A binder for this site on a bacterial PIN domain-containing protein had to cover a patch of aliphatic side chains while accommodating the amides, charges and backbone groups around it. Burying nonpolar surface is generally favorable, but a polar group that loses its water needs a new partner.

Target sequence: MLIDSNLIIYATQPPYTQLRSWLVNYATHYSAISRLETLGYHRLSEAEKQAIMAILDNLDVLMINKVTLEIAVALRQQRKMSVGDALIAATCLDSDLPLATANIKDFEWIEGLVIHNPLELGS

Starting minibinder, 82 residues: SLFRELMRQARGLTRRLRRVVADGGLSRAEKRARANALSAELWDLIIGFGQDPALRAEFTDANKAEFKRAYKEFRAVLAQVQ

Backbone model:
Amino acid sequence: MLIDSNLIIYATQPPYTQLRSWLVNYATHYSAISRLETLGYHRLSEAEKQAIMAILDNLDVLMINKVTLEIAVALRQQRKMSVGDALIAATCLDSDLPLATANIKDFEWIEGLVIHNPLELGS
Amino acid sequence: SLFRELMRQARGLTRRLRRVVADGGLSRAEKRARANALSAELWDLIIGFGQDPALRAEFTDANKAEFKRAYKEFRAVLAQVQ
Repeated sequence: MLIDSNLIIYATQPPYTQLRSWLVNYATHYSAISRLETLGYHRLSEAEKQAIMAILDNLDVLMINKVTLEIAVALRQQRKMSVGDALIAATCLDSDLPLATANIKDFEWIEGLVIHNPLELGS
Repeated sequence: SLFRELMRQARGLTRRLRRVVADGGLSRAEKRARANALSAELWDLIIGFGQDPALRAEFTDANKAEFKRAYKEFRAVLAQVQ
């Protein structure tokens, strides 16, 4: 699955032990936009930066290209959504990958996108 | 070196996981539970690597690539439990 930016951040945090176990089993990719959304925070501590980098170094990045941009443009023409969310959803659609997110409602309207919440019991 | 010790521990986890997969005396649920415990240990290695400045200093691009291959090997064995 492709993991969203928020789950990457949560996976660095102590309470999320089950999310970290899930990540090894099921997370394979992240979108290039997630580097910007995680590592690009100006108040990021060195410890937080290194934990995020340790996660990203072991996943495969999917780059944003012209096809990804055109899909994201089309999604944002249909409904108000952030640039980041549009690029993450577009990356999943272009690569035929399911999206892992804690915010199912932000993406569930998108036709052809398979979505899982790894924080739900029994997932 | 610290990196060589990290690699030994990571590869050790994969060997332990292979033994879990091959254990005919374990149910699928028991294999899954033990695999999840080994996954948690692998995460302790990954997080510890990010927080240790001496180990971080040893993480050249070549060493990062080597560790990523070991991580992917663990995941490939893990897929056999599912």

All structures and binding outcomes here were computed, and none was measured. The binder's second helix lay against the target's Val24, Ala54 and Ile55, and its fourth helix reached from Val24 to the target's acidic Asp57 and Asp60. Each variant was made from, and compared with, the best design so far, called the reference. The starting design was the first reference.

G50A added a methyl group in the binder's second helix, where Gly50 only grazed target Gln50. The predicted bond with the target was about as strong as in the reference, and glycine stayed. Ala50 brushed target Gln50 and Ala54, while binder Trp43 lost a hydrogen bond and binder Ile46 lost its packing against the target. The methyl group apparently buried too little surface to help.

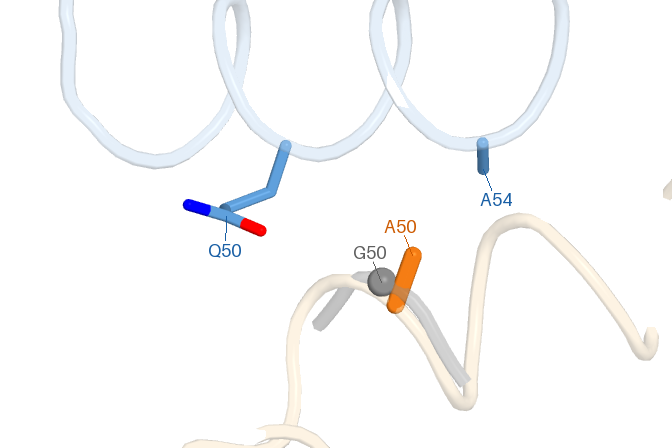
G50A beside target Gln50 and Ala54, with the old side chain in gray, the new one in orange and target residues in blue. These views use one predicted model apiece and draw its polar contacts as dashes; the text counts only contacts that most of the models share.

F67Y put a hydroxyl on binder Phe67, a fourth-helix residue resting against target Asn58. The sequence containing it was predicted to bind more loosely and was set aside. The variant could not be placed reliably on the target, so its contacts were unknown. Possibly the hydroxyl found neither room nor a partner.

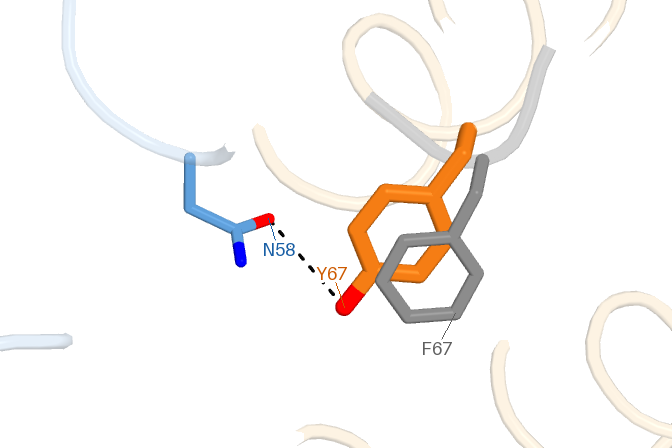
F67Y beside target Asn58.

K68N shortened and neutralized Lys68 in the same binder helix. This lysine lay against target Asp57 and Asn58, hydrogen-bonded to the backbone of target Leu59 and formed a salt bridge with target Asp60. The variant was predicted to associate far less readily, so lysine remained. No dependable bound structure emerged, but asparagine presumably lacked the reach and charge to maintain those interactions.

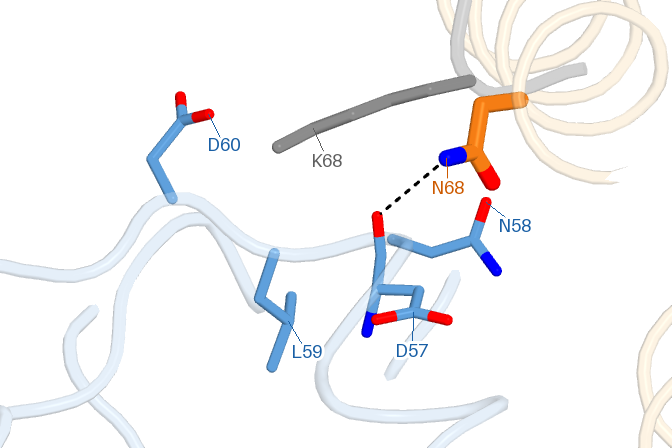
K68N with target Asp57, Asn58, Leu59 and Asp60.

W43F exchanged one aromatic residue for another in the binder's second helix. Trp43 had contacted the target's Arg20, Leu23, Val24 and Ile55 and hydrogen-bonded to the Arg20 backbone. The variant's predicted affinity rose far above that of the reference, and it became the new reference. Phe43 gave up the hydrogen bond but kept those neighbors and added target Ala11. Further along, binder Ile47 met target Ala51, and binder Gln51 touched target Ala47 and hydrogen-bonded to its backbone. In this background, the smaller ring may have let the helix settle more closely.

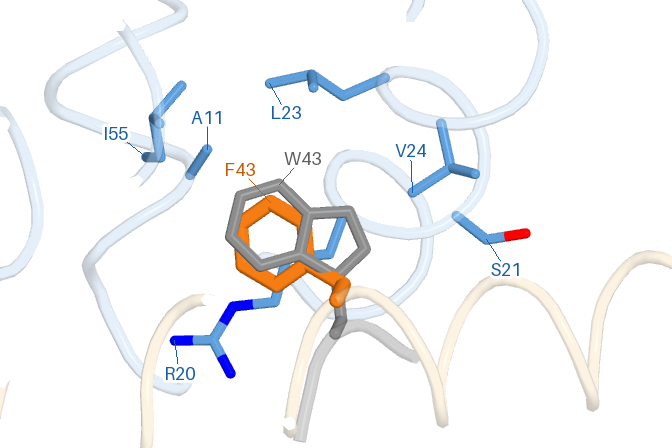
W43F among target Ala11, Arg20, Ser21, Leu23, Val24 and Ile55.

K68Y placed an aromatic ring at binder Lys68, which still engaged the target's Asn58, Leu59 backbone and Asp60. Swapped into the reference, it impaired modelled binding and was dropped. Tyr68 lay against Asn58 and hydrogen-bonded to Asp60, but the backbone bond disappeared, as did the salt bridges from binder positions 68 and 72. Both neutral replacements thus suggested that this acidic edge favored a positive charge at position 68.

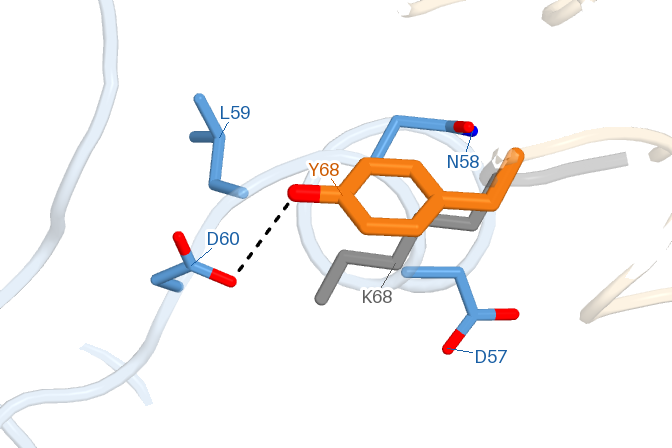
K68Y with target Asp57, Asn58, Leu59 and Asp60.

F43K substituted lysine for binder Phe43, whose ring sat among the target's Ala11, Arg20, Leu23, Val24 and Ile55. The computed bond with the target was far weaker than in the reference, and phenylalanine was retained. The bound arrangement was uncertain. A likely cause was the loss of aromatic packing, together with the cost of putting a positive charge among nonpolar groups and near an arginine.

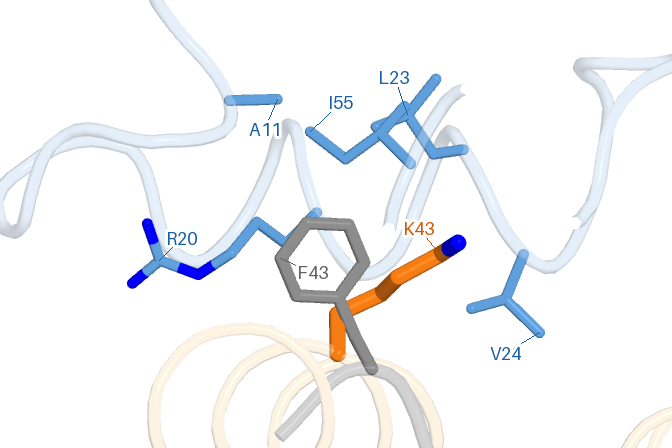
F43K among target Ala11, Arg20, Leu23, Val24 and Ile55.

I46M replaced the branched Ile46 of the binder's second helix, which touched target Ala54. The sequence containing it was predicted to bind more tightly and was carried forward. Met46 kept that contact and extended to target Ile55 and Asn58, while binder Arg75 gained a hydrogen bond to the backbone of target Asn25. The longer, flexible side chain probably followed the surface of the target helix more closely.

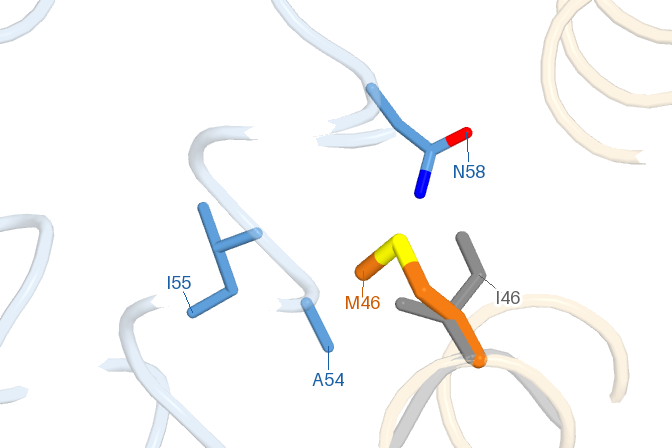
I46M beside target Ala54, Ile55 and Asn58.

M46L put a branched side chain back where binder Met46 spanned target Ala54, Ile55 and Asn58. This variant was predicted to associate less readily, so methionine stayed. Leu46 touched the same residues, and the contacts alone did not explain the difference. Leucine may have fitted the surface less comfortably than an unbranched chain.

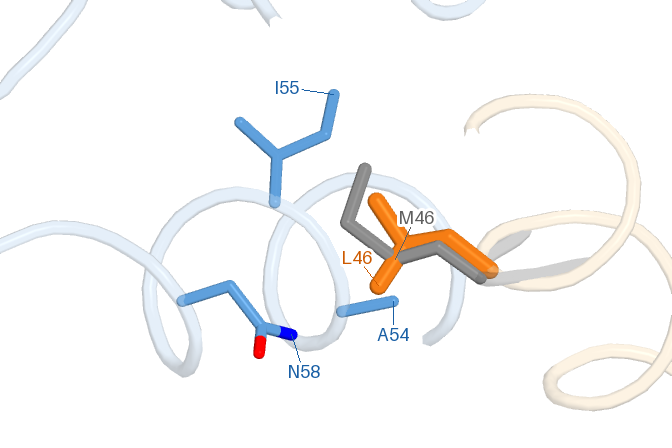
M46L beside target Ala54, Ile55 and Asn58.

S39L enlarged Ser39 in the binder's second helix, where it sat against target Ser21 and Val24 and hydrogen-bonded to target Asn25. Predicted affinity sank far below that of the reference, and serine was kept. Leu39 touched Val24 and Asn25 but could not make the hydrogen bond. Although binder Arg75 gained a bond to the target backbone, binder Arg32 and Asn36 lost their bonds to target Asn25 and Ser21, respectively, and binder Leu78 left target Val24. The extra bulk seemingly disrupted a close, partly polar junction.

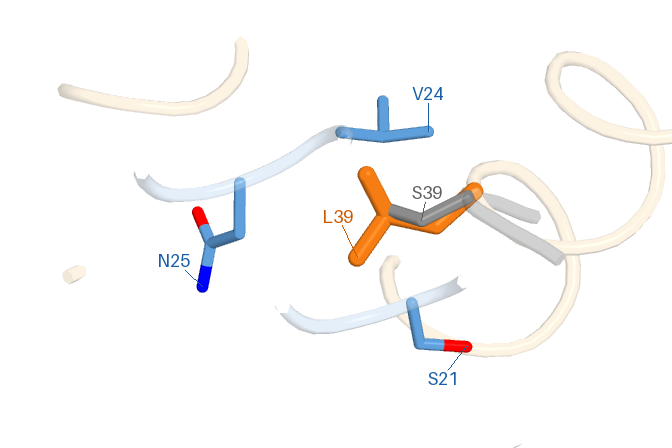
S39L with target Ser21, Val24 and Asn25.

M46Q introduced an amide side chain of similar length in place of binder Met46, which covered target Ala54, Ile55 and Asn58. Placed in the reference, the mutation impaired predicted binding and was not adopted. Gln46 touched Ala54 and hydrogen-bonded to its backbone but lost the other neighbors, and binder Phe43 lost target Leu23. The new hydrogen bond apparently did not repay the lost packing.

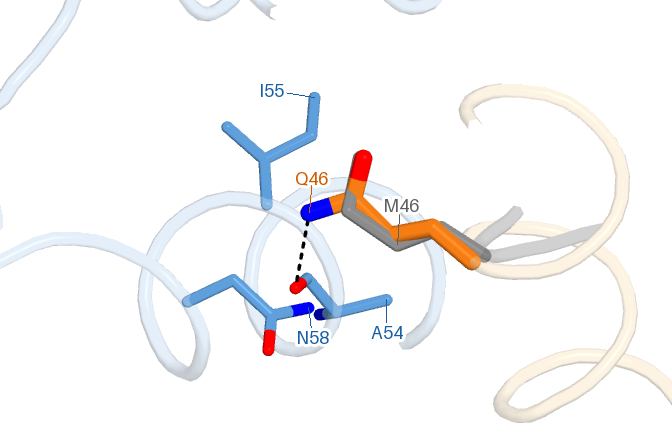
M46Q beside target Ala54, Ile55 and Asn58.

A40L lengthened Ala40, a second-helix binder residue with no consistent target contact. In this variant the modelled bond with the target was stronger, and it became the reference. Leu40 reached target Thr17 and Arg20. Although both are polar, the threonine methyl and the arginine methylenes offer nonpolar surface, which leucine probably covered to widen the interface.

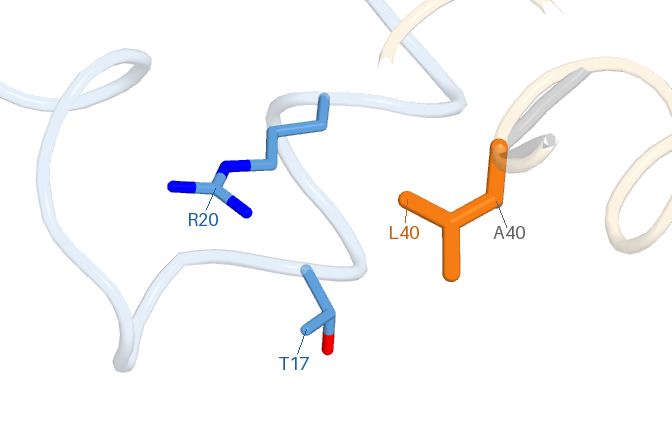
A40L beside target Thr17 and Arg20.

F43W restored tryptophan at binder Phe43, still surrounded by target Ala11, Arg20, Leu23, Val24 and Ile55. The resulting sequence was predicted to bind with roughly unchanged tightness, and phenylalanine remained. Trp43 now touched all of these, including Ala11, although binder Ser39 lost its bond to target Asn25 and binder Ile47 lost target Ile55. The large earlier advantage of phenylalanine therefore seemed to depend on context. With I46M+A40L present either ring served, though neither mutation could be credited separately for that tolerance.

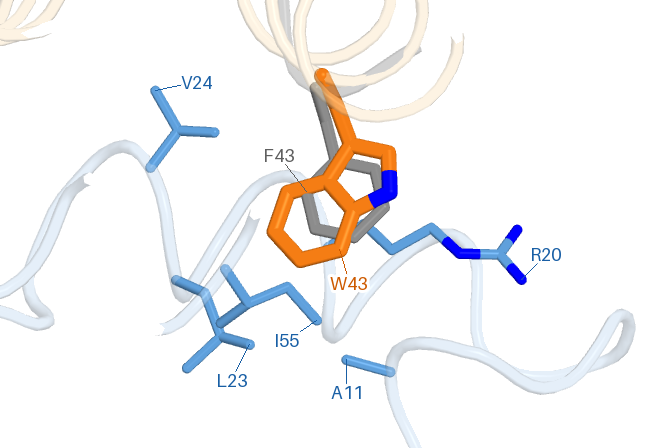
F43W among target Ala11, Arg20, Leu23, Val24 and Ile55.

N36D turned an amide into a carboxylate at Asn36 of the binder's second helix, a hydrogen-bond partner of target Ser21. The variant was predicted to associate about as readily as the reference and was not retained. Asp36 only skimmed target Ser21 and Asn25, while a salt bridge appeared between binder Asp44 and target Arg20. Either the lost bond mattered little or the bridge offset it.

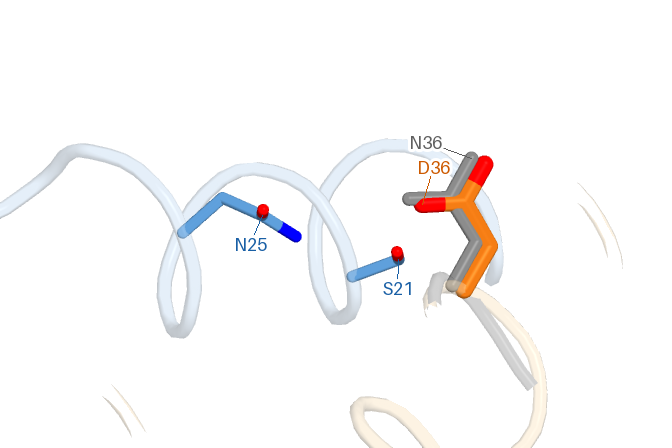
N36D beside target Ser21 and Asn25.

R56A truncated Arg56, which extended from the binder's third helix to target Gln50. Computed affinity stayed about level, leaving the reference unchanged. Ala56 made no lasting contact, and binder Asp44 again paired with target Arg20. The arginine's peripheral contact probably contributed little.

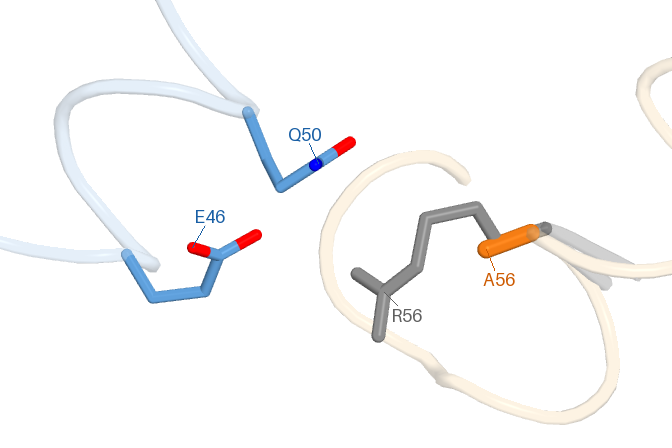
R56A with target Glu46 and Gln50.

F67L replaced the ring of binder Phe67, next to target Asn58, with a smaller aliphatic group. Swapped into the reference, it impaired predicted binding and was discarded. Leu67 scarcely reached Asn58, binder Met46 lost target Ala54 and Ile55, and binder Ile47 also lost Ile55. The bridge from binder Asp44 appeared here too. Taken with the tyrosine result, this suggested that phenylalanine had the size and nonpolar character to support neighboring binder side chains.

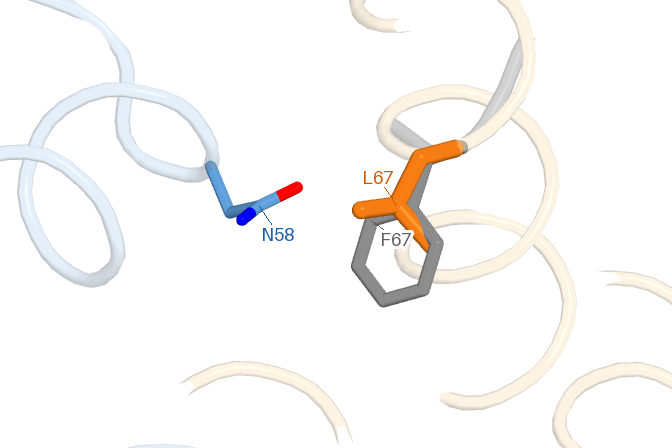
F67L beside target Asn58.

K72N removed the charge of Lys72 in the binder's fourth helix, a salt-bridge partner of target Asp60. The predicted bond with the target was about as strong as in the reference, which was kept. Asn72 had no persistent contact, and binder Arg75 lost its bond to the backbone of target Asn25, while binder Asp44 paired with target Arg20. Binder Lys68 may have been a sufficient partner for Asp60.

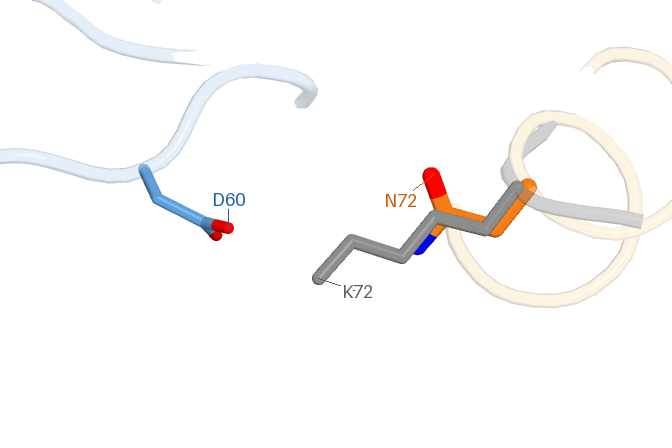
K72N beside target Asp60.

K72M put a long, nonpolar side chain in place of the same binder lysine facing target Asp60. This sequence was predicted to bind with essentially unchanged tightness, and lysine stayed. Met72 did not engage the target consistently, and the bridge from binder Asp44 recurred. Two chemically different replacements thus implied that the salt bridge at position 72 was dispensable.

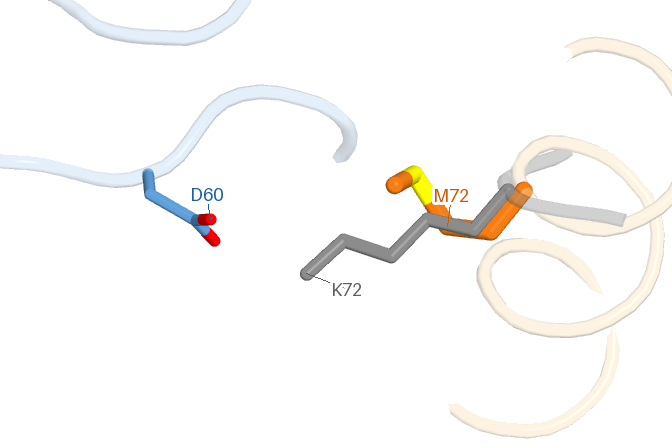
K72M beside target Asp60.

L78A trimmed Leu78, which lay against target Val24 and Asn25 near the end of the binder's fourth helix. The variant was predicted to associate more readily and became the reference. Ala78 made only glancing contact with Asn25, but binder Asn36 gained a hydrogen bond to that target residue. Binder Arg75 also settled against it, exchanging bonds to the target backbone at Val24 and Asn25 for one at Ala27. Removing bulk may have allowed these polar groups a better arrangement.

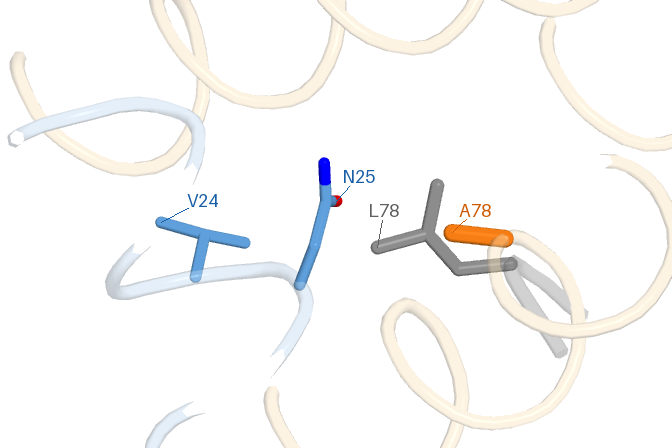
L78A beside target Val24 and Asn25.

The best design overall carried A40L+W43F+I46M+L78A. It was predicted to bind far better than the starting design, and its interface was modelled with confidence.

Final sequence: SLFRELMRQARGLTRRLRRVVADGGLSRAEKRARANALSLELFDLMIGFGQDPALRAEFTDANKAEFKRAYKEFRAVAAQVQ

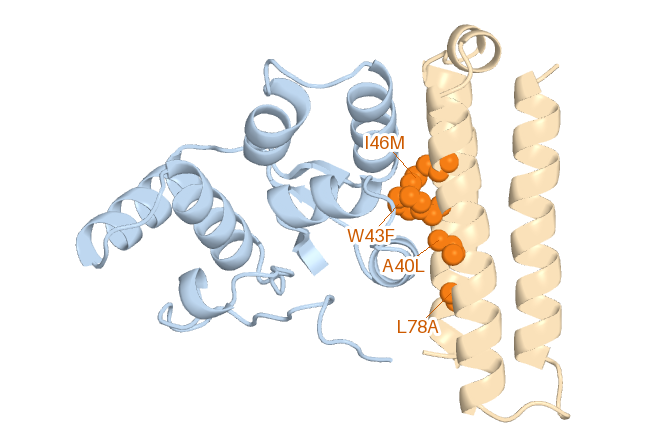
The whole final complex, with the target in pale blue, the binder in pale orange and side chains that differ from the start as orange spheres.

For this target, the predictions favored a nonpolar center on the binder's second helix. Position 43 called for an aromatic ring against target Ala11, Leu23, Val24 and Ile55, with phenylalanine serving in both backgrounds tested. Flexible methionine was preferred at 46, and leucine at 40 extended the contact to target Thr17 and Arg20. On the binder's fourth helix, the predictions favored phenylalanine at 67 against target Asn58 and lysine at 68 for the target's Leu59 backbone and Asp60. Near target Val24 and Asn25, small binder residues fared better: serine at 39 and alanine at 78. Binder positions 36, 50, 56 and 72 tolerated the replacements tried.

The predictions disfavored lysine at binder position 43, branched or polar side chains at 46, tyrosine or leucine at 67, neutral replacements at 68, and the bulk of leucine at 39 or 78.